A lone phenylalanine, the only aromatic residue at the site, stood midway along a helix of the target, a DNA-binding transcriptional regulator of the MarR family.

Target sequence: MPDEMALLVADVFEAAGLLRRSGEAIAATEGQTQARWQLLSVVSEESLTVAQAARRLGIARQGVQRVANDLVREDLAAFRPNPDHRGSPLLALTPHGHLVLDRITVRAADVHRELTADIPAEEIARARALLHRVIEQVHRHEADGRTPPG

Starting minibinder, 94 residues: DEDEDEDEDQKDLARFLRQMAALFKNMAQAEWGEPPEDFEKIFKDVEKKIKKIKDPELRRQLKRVLRVFKEAYKDYLEDEFDDDDDDRRRRRRR

A model of the two together, with the target as the first chain:
């Protein structure tokens, strides 16, 4: 018989797959992709080099560069001089990029409201707290496994 | 005995989880570039791992998970990367 943790892991993978499909559909309402939405989001908080954005997203640098180039071609983002490092320009959103991101964000809020209409907000918060605890336990387990046994 | 059965299921679950993590990473990479050419091999390998799971409830749930991922990858698996215009091909890759 499987333990409840095994079932939870399976639930997490299933939810991740479904939510990725949902995010793709949301971004498509503005002619974008989920990858473009993610890059717009992370750069909207602060201008970043492609390498910095790739680290934050957990995505290979070359893939982020391709998406960044697409955003620049469509005037959703632009590269700016980097005062800290001339060879690594900063990617920043244009005013049009901010507008597109705002529209996607509004649509996402509408979809999320529909998805959770019958779920109390405190249950969502409890689920998040549980997942954070699981994440911390996984980190702790990995750190113990990297410690030399002697 | 029951301890030996649990040990085998834990090993099979661990293998499944590694394959699902690889598939998730490949899906993320496909969203940011071209998908790996061996997506179908990964899906076939995952199906084999699921068949080895002895607990029928877990096996059924993992089949649902795989179906969700197959649907998410459907456009990438059917997409011909030989499109007339490069810009439209990049946008269709999402």
């Amino acid at each position: 018989m499987p333990d409840e943790m095994a079932l939870l892991v399976a639930d997490v993978f299933e939810a991740a797959g479904l939510l990725r499909r949902s995010g793709e559909a949301i971004a498509a309402t503005e002619g974008q992709t989920q990858a473009r939405w993610q890059l717009l989001s992370v750069v909207s908080e602060e201008s970043l080099t492609v390498a910095q954005a790739a680290r934050r997203l957990g995505i290979a640098r070359q893939g982020v560069q391709r998406v960044a180039n697409d955003l620049v071609r469509e005037d959703l983002a632009a590269f700016r001089p980097n005062p800290d490092h001339r060879g690594s320009p900063l990617l920043a959103l244009t005013p049009h990029g901010h507008l597109v991101l705002d529209r996607i964000t509004v649509r996402a809020a509408d979809v999320h409201r529909e998805l959770t209409a019958d779920i109390p907000a405190e249950e969502i918060a409890r689920a998040r707290a549980l997942l954070h605890r699981v994440i911390e336990q996984v980190h702790r387990h990995e750190a113990d496994g990297r410690t030399p046994p002697g | 005995d029951e301890d030996e059965d649990e040990d085998e299921d834990q090993k099979d679950l661990a293998r499944f989880l590694r394959q699902m993590a690889a598939l998730f990473k490949n899906m993320a990479q496909a969203e940011w570039g071209e998908p790996p050419e061996d997506f179908e091999k990964i899906f076939k390998d995952v199906e084999k791992k699921i068949k080895k799971i002895k607990d029928p409830e877990l096996r059924r749930q993992l089949k649902r998970v795989l179906r969700v991922f197959k649907e998410a990858y459907k456009d990438y698996l059917e997409d011909e990367f030989d499109d007339d215009d490069d810009d439209r091909r990049r946008r269709r890759r999402r």

That residue, Phe13, met Met20 from the binder's first helix and Phe69 from its third. Nearby, binder Glu31 and Arg64 formed salt bridges with target Arg20 and Glu14, respectively. No affinity was measured, and all structures and outcomes here are predictions. Each mutant was made from and compared with the working design, the best sequence so far, and replaced it only if predicted affinity rose.

The first mutant changed Trp32 to Phe and Ala72 to Asn, and predicted affinity rose sharply. At the end of the first helix, the smaller ring stayed in the pocket lined by target Ala35, Leu57, Ile59, Val64 and Val67, while its backbone gained a hydrogen bond to target Arg66. On the third helix, Asn72 hydrogen-bonded to the backbone of target Gly17, which has no side chain to shield it. Either substitution could account for the gain, and both were kept.

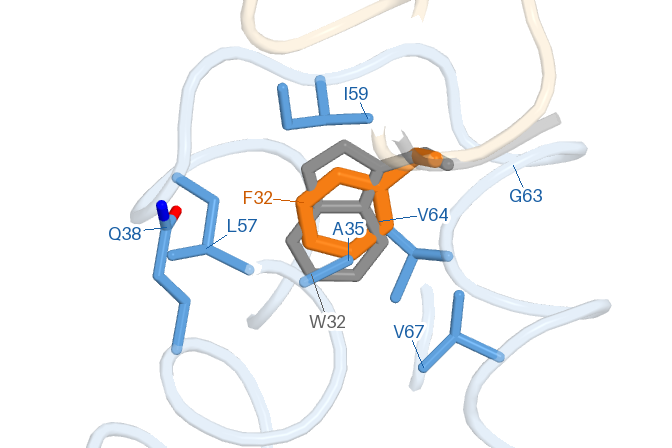
Trp32 to Phe beside target Leu57, Ile59 and Val67, with the old side chain gray, the new one orange and target residues blue. Each close-up shows one of several predicted models, with close polar atoms joined by dashes; the description keeps to bonds found in a majority of the models.

With Gln10 to Tyr, Leu17 to Met and Gly33 to Asp, predicted affinity fell steeply, and the binder could not be placed reliably. Leu17 had rested against target Ala6, Val9, Ala10 and Phe13, whereas Gln10 had only grazed the target. The backbone of Gly33 had hydrogen-bonded to target Arg66, so that loop may have needed glycine's flexibility.

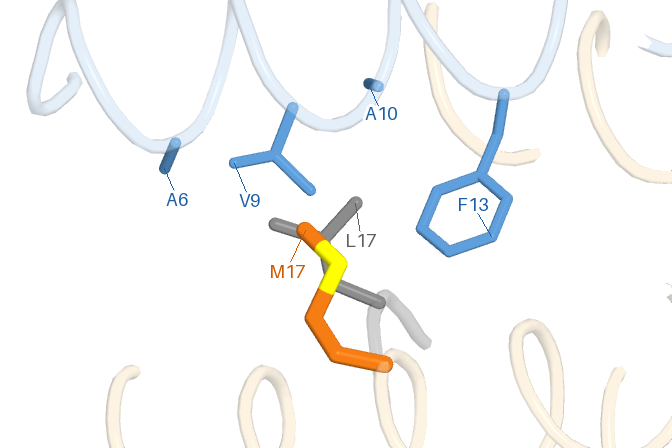
Leu17 to Met, with target Ala6, Val9, Ala10 and Phe13.

Leu13 to Glu and Met27 to Ile together raised predicted affinity. Glu13 gave up the leucine's contact with target Ala6, and Ile27 only brushed target Arg20, against which the methionine had lain. Elsewhere, binder Phe24 reached Arg20, and Asp55 and Glu57 met target Pro2 and Leu7, but binder Leu17 lost contacts. This mixed picture did not clearly explain the rise. Both substitutions entered the working design.

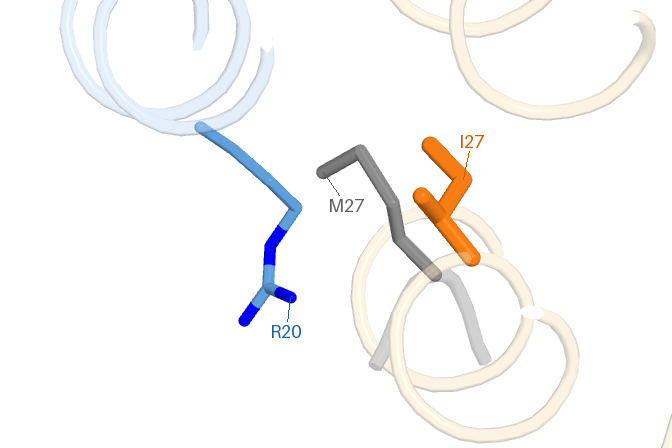
Met27 to Ile beside target Arg20.

Combining Phe32 to Leu, Gln61 to Leu and Asn72 to Leu brought a large fall in predicted affinity. No dependable model of the complex emerged. Leucine could not reproduce the hydrogen bonds from Gln61 to target Asp11 or from Asn72 to target Gly17, and it may have filled the pocket less well than Phe32.

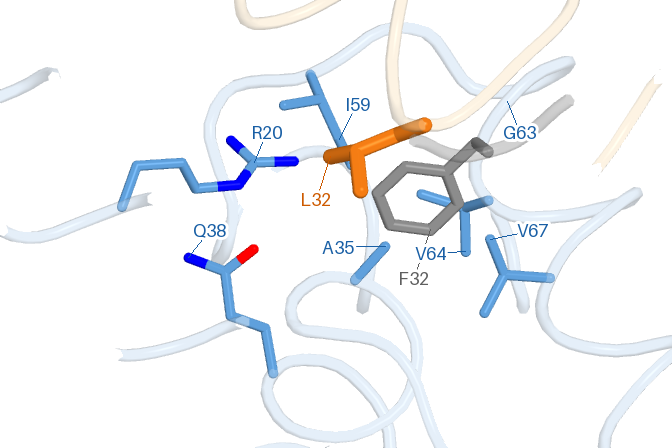
Phe32 to Leu, with target Ala35, Ile59, Val64 and Val67.

The next mutant carried Glu13 to Leu, Leu17 to Asn and Gln61 to Arg, and predicted affinity rose. The restored Leu13 lay against target Ala6 and Leu7. Where Leu17 had made only glancing contact, Asn17 hydrogen-bonded to the backbone of target Ala6 and Ala10, whose small side chains leave room for an amide to approach. Arg61 turned the hydrogen bond with target Asp11 into a salt bridge and also touched Leu7. All three substitutions were carried forward, their separate contributions unknown.

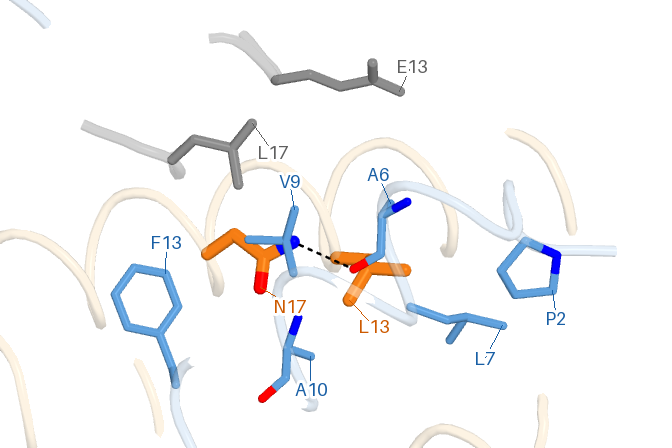
Leu17 to Asn and Glu13 to Leu, with target Ala6, Leu7, Val9 and Ala10.

After Val68 to Ile and Tyr73 to Ile, both on the third helix, predicted affinity fell. Ile68 kept the valine's contacts with target Gly17 and Leu18 and added Glu14, while position 73 had no lasting partner in either form. Binder Ile27 and Arg61 lost their packing against target Arg20 and Leu7, suggesting that the fit had suffered elsewhere.

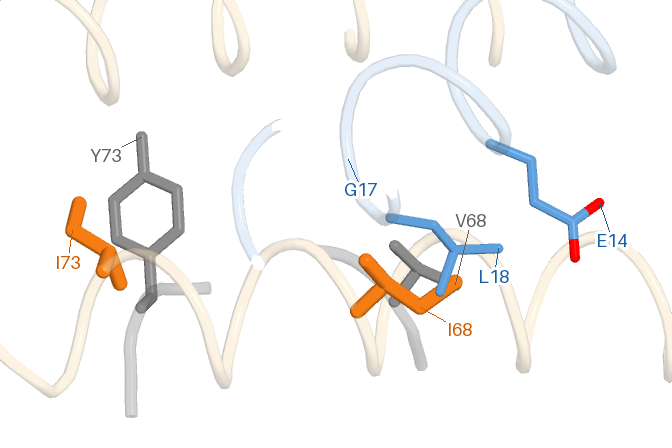
Val68 to Ile and Tyr73 to Ile, with target Glu14, Gly17 and Leu18.

Leu62 to Gln with Asp75 to Phe also lowered predicted affinity. Position 62 skimmed target Ala10 before and after. Asp75, however, had formed a salt bridge with target Arg21, and the phenylalanine found no stable contact in its place. The lost charge pair was a plausible cause.

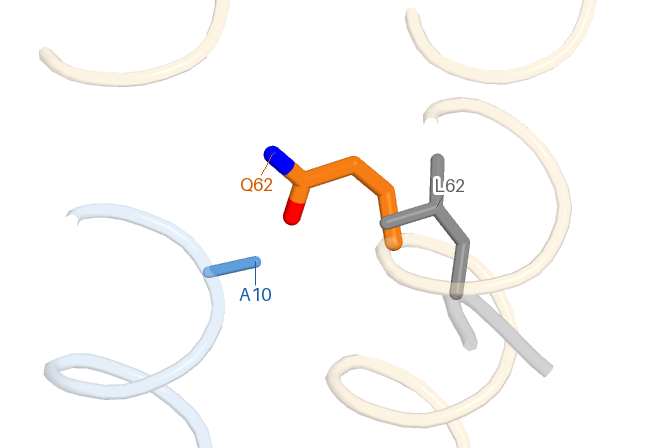
Leu62 to Gln near target Ala10.

For Gln10 to Thr, Glu31 to Leu and Val68 to Phe, predicted affinity fell sharply, leaving the binder's position uncertain. Gln10 had hydrogen-bonded to the backbone of target Asp3, and Glu31 had paired with target Arg20, which an uncharged leucine cannot do. A phenyl ring may also have been too large for the valine's place against target Gly17 and Leu18.

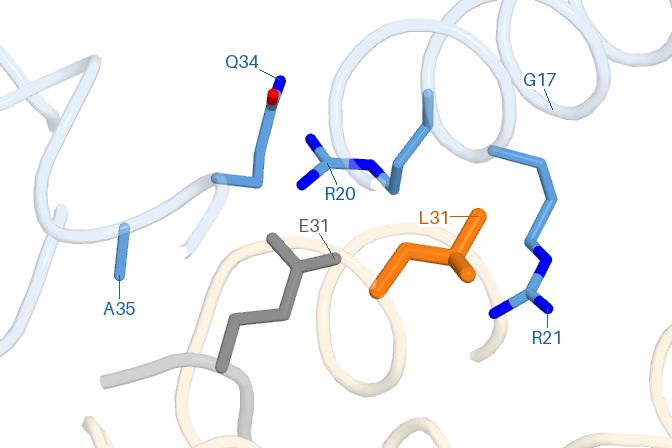
Glu31 to Leu, with the mutant laid onto the earlier design's pose near target Arg20, Gln34 and Ala35.

Leu13 to Asn and Glu31 to Lys produced a steep fall in predicted affinity. Asn13 lost the leucine's hold on target Ala6 and Leu7. Lys31 merely grazed target Ala35, with a positive charge replacing the acid that had bridged to target Arg20. Since an earlier mutant had improved with a polar residue at binder position 13, the charge reversal was the likelier cause.

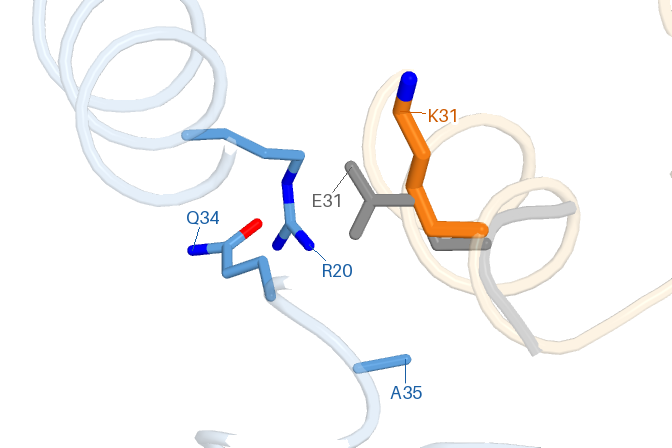
Glu31 to Lys, with target Arg20, Gln34 and Ala35.

When Met20 to Trp was paired with Leu58 to Tyr, predicted affinity fell far below that of the working design. Trp20 still met target Phe13, and Tyr58 leaned on target Pro2 and Ala6, where the leucine had hardly reached the target. Yet binder Leu13 lost its contacts, and Asn17 its hydrogen bond to target Ala6. The larger rings may have displaced these existing interactions.

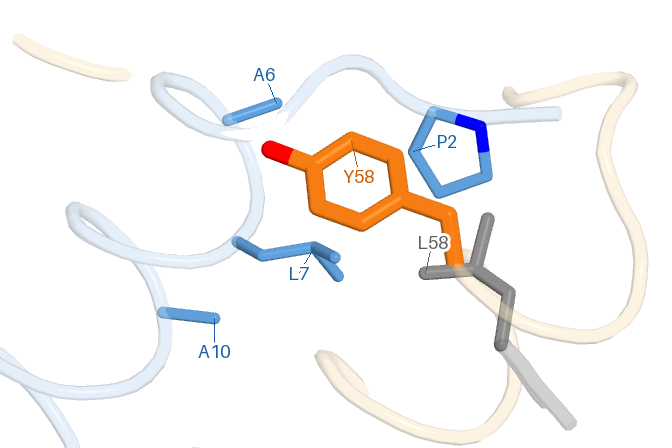
Leu58 to Tyr, with target Pro2, Ala6, Leu7 and Ala10.

Glu34 to Pro and Glu71 to Lys greatly lowered predicted affinity. From the loop after the first helix, Glu34 had formed a salt bridge with target Arg66 and a hydrogen bond to the backbone of Gly63. Proline, uncharged and conformationally restricted, kept neither, and the neighbouring Gly33 lost its bond to Arg66. Lys71 engaged target Arg21 more closely than the glutamate had, apparently without making up the loss.

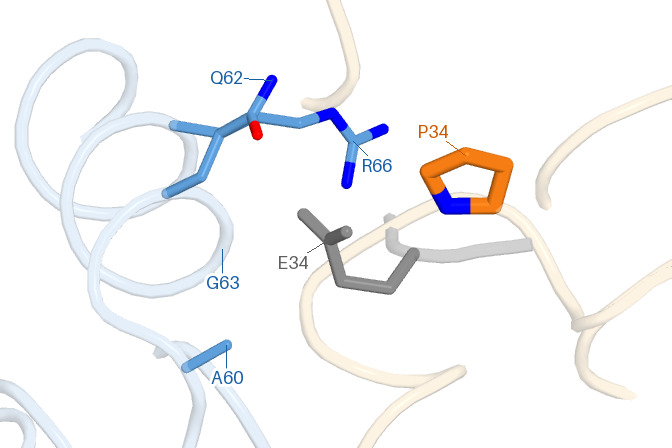
Glu34 to Pro, with target Ala60, Gln62, Gly63 and Arg66.

In the mutant bearing Leu13 to Phe and Phe24 to Arg, predicted affinity fell. The new ring at binder position 13 kept target Ala6 and exchanged Leu7 for Val9. Arg24 made no persistent contact, whereas Phe24 had covered target Phe13 and Ala16, a nonpolar patch probably ill suited to a charged group. Binder Asn17 also lost its hydrogen bonds to the target backbone.

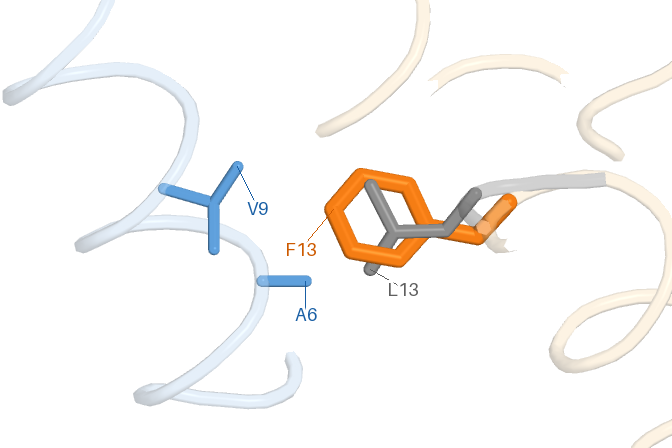
Leu13 to Phe, with the old binder laid onto the new pose beside target Ala6 and Val9.

Glu6 to Phe, Asn17 to Asp and Arg61 to Lys were made together, and predicted affinity fell. Lys61 preserved the salt bridge with target Asp11. Phe6 lost the glutamate's hydrogen bond to the backbone of target Met1, and Asp17 only brushed target Val9 and Phe13. Unlike asparagine, a charged aspartate side chain cannot donate a hydrogen bond to a backbone carbonyl, which may explain part of the loss.

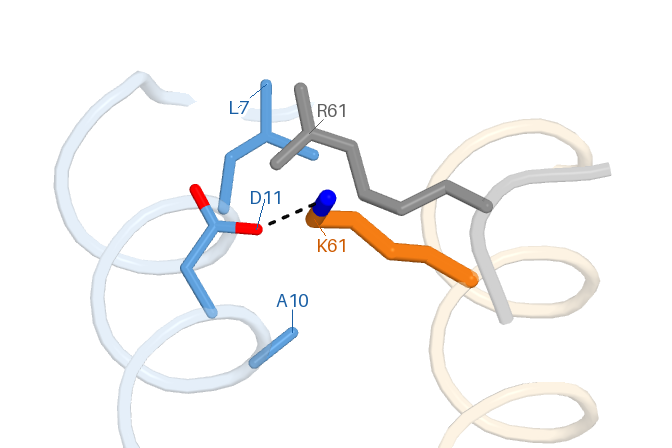
Arg61 to Lys, with target Leu7, Ala10 and Asp11.

With Ile27 to Val and Arg61 to Glu, the fall in predicted affinity was large. The shorter Val27 no longer reached target Arg20, and Glu61 lost both the packing against target Leu7 and the salt bridge with Asp11. Repulsion between the two acids probably contributed.

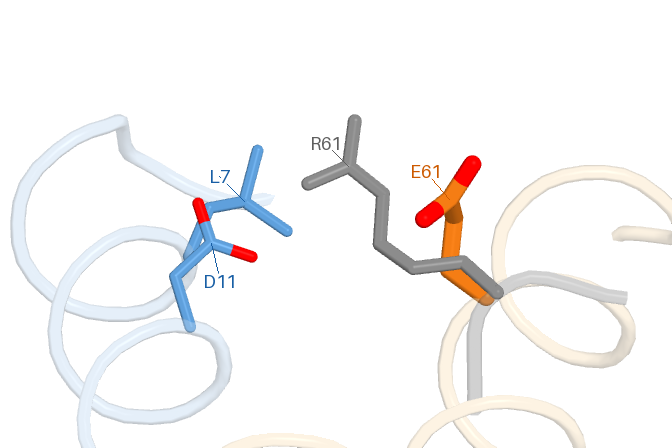
Arg61 to Glu beside target Leu7 and Asp11.

Glu31 to Thr and Leu62 to Val sent predicted affinity sharply down. Thr31 lightly touched target Arg20 and its surroundings but formed no salt bridge, while Val62 gave up only a marginal contact with target Ala10. Every replacement of Glu31 had accompanied a large fall, suggesting that its charge mattered despite the nearby target Glu24, although it was never changed alone.

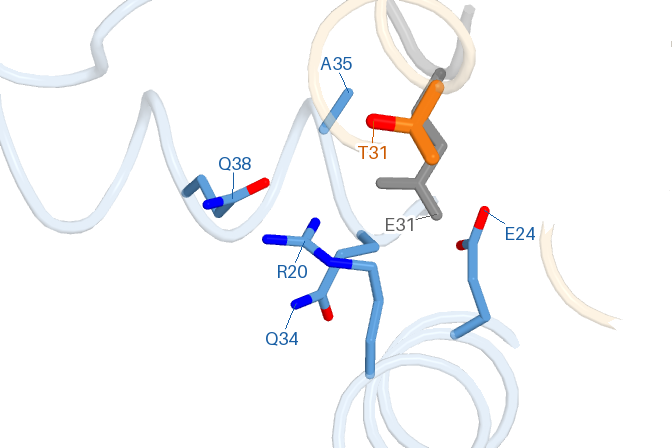
Glu31 to Thr, with target Arg20, Glu24, Gln34 and Gln38.

The combination of Ala28 to Ile, Gln29 to Tyr and Asn72 to Ile lowered predicted affinity markedly, and the binder shifted on the target. Ile28 pressed more closely against target Arg20 than the alanine had. Tyr29 still touched target Ile59 but lost the glutamine's hydrogen bonds to the backbone of Gly58 and Ala60. Ile72 likewise lay against target Gly17, Arg20 and Arg21 without the asparagine's hydrogen bond. Added nonpolar contact seemed a poor exchange for these directional bonds.

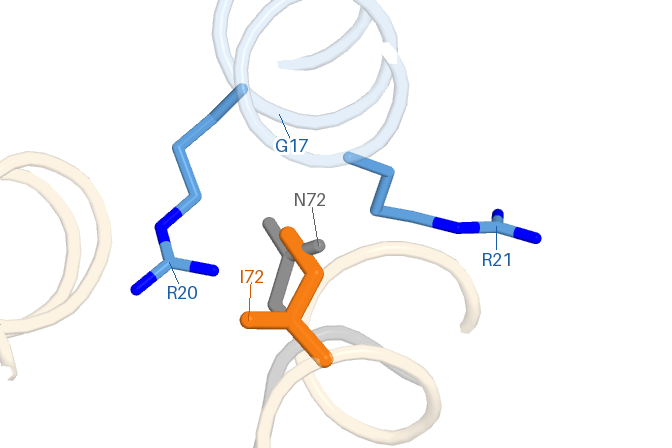
Asn72 to Ile, with target Gly17, Arg20 and Arg21.

Following Leu58 to Phe and Phe69 to Trp, predicted affinity fell steeply. Phe58 settled against target Pro2 and Ala6. Trp69 traded packing against target Phe13 for a hydrogen bond to its backbone and contacts with Ala16, Gly17 and Arg20. Meanwhile binder Asn17 lost its hydrogen bonds, so extra bulk may again have disturbed the fit elsewhere.

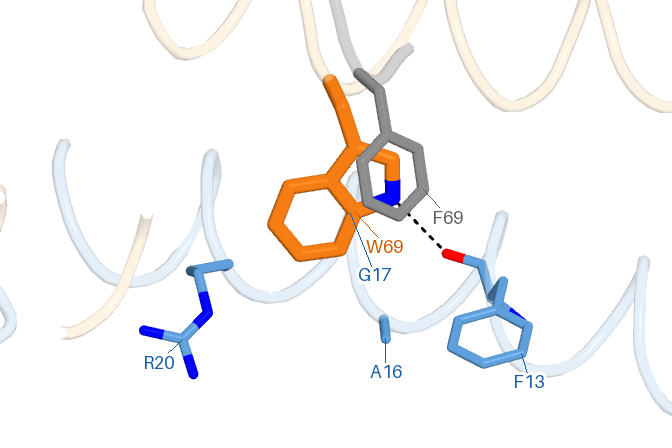
Phe69 to Trp, with target Phe13, Ala16, Gly17 and Arg20.

The best design overall was therefore the fifth mutant, with a predicted affinity far above that of the start. Its net substitutions were Leu17 to Asn, Met27 to Ile, Trp32 to Phe, Gln61 to Arg and Ala72 to Asn, and its interface was modelled with confidence.

Final sequence: DEDEDEDEDQKDLARFNRQMAALFKNIAQAEFGEPPEDFEKIFKDVEKKIKKIKDPELRRRLKRVLRVFKENYKDYLEDEFDDDDDDRRRRRRR

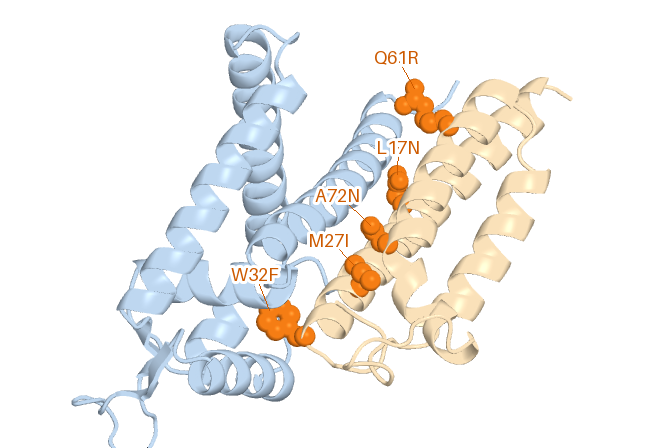
The whole final complex, with the target pale blue, the binder pale orange and side chains that differ from the start as orange spheres.

For this target, the predictions favored moderately sized nonpolar groups held in register by polar contacts. Binder Met20, Phe24 and Phe69 surrounded target Phe13, Val68 fitted against target Gly17 and Leu18, and Phe32 occupied the pocket around target Ile59 and Val67. Amides were favored where the target's backbone was accessible, at binder Asn17, Gln29 and Asn72. Complementary charges completed the interface, with binder Glu31, Glu34 and Asp75 facing target Arg20, Arg66 and Arg21, and binder Arg61 and Arg64 facing target Asp11 and Glu14.

The predictions disfavored removing or reversing the charges at binder positions 31, 34, 61 and 75, replacing the amides, putting a charge at position 24, and enlarging residues 20, 58, 68 or 69. Because every mutant combined substitutions, each preference remains an inference.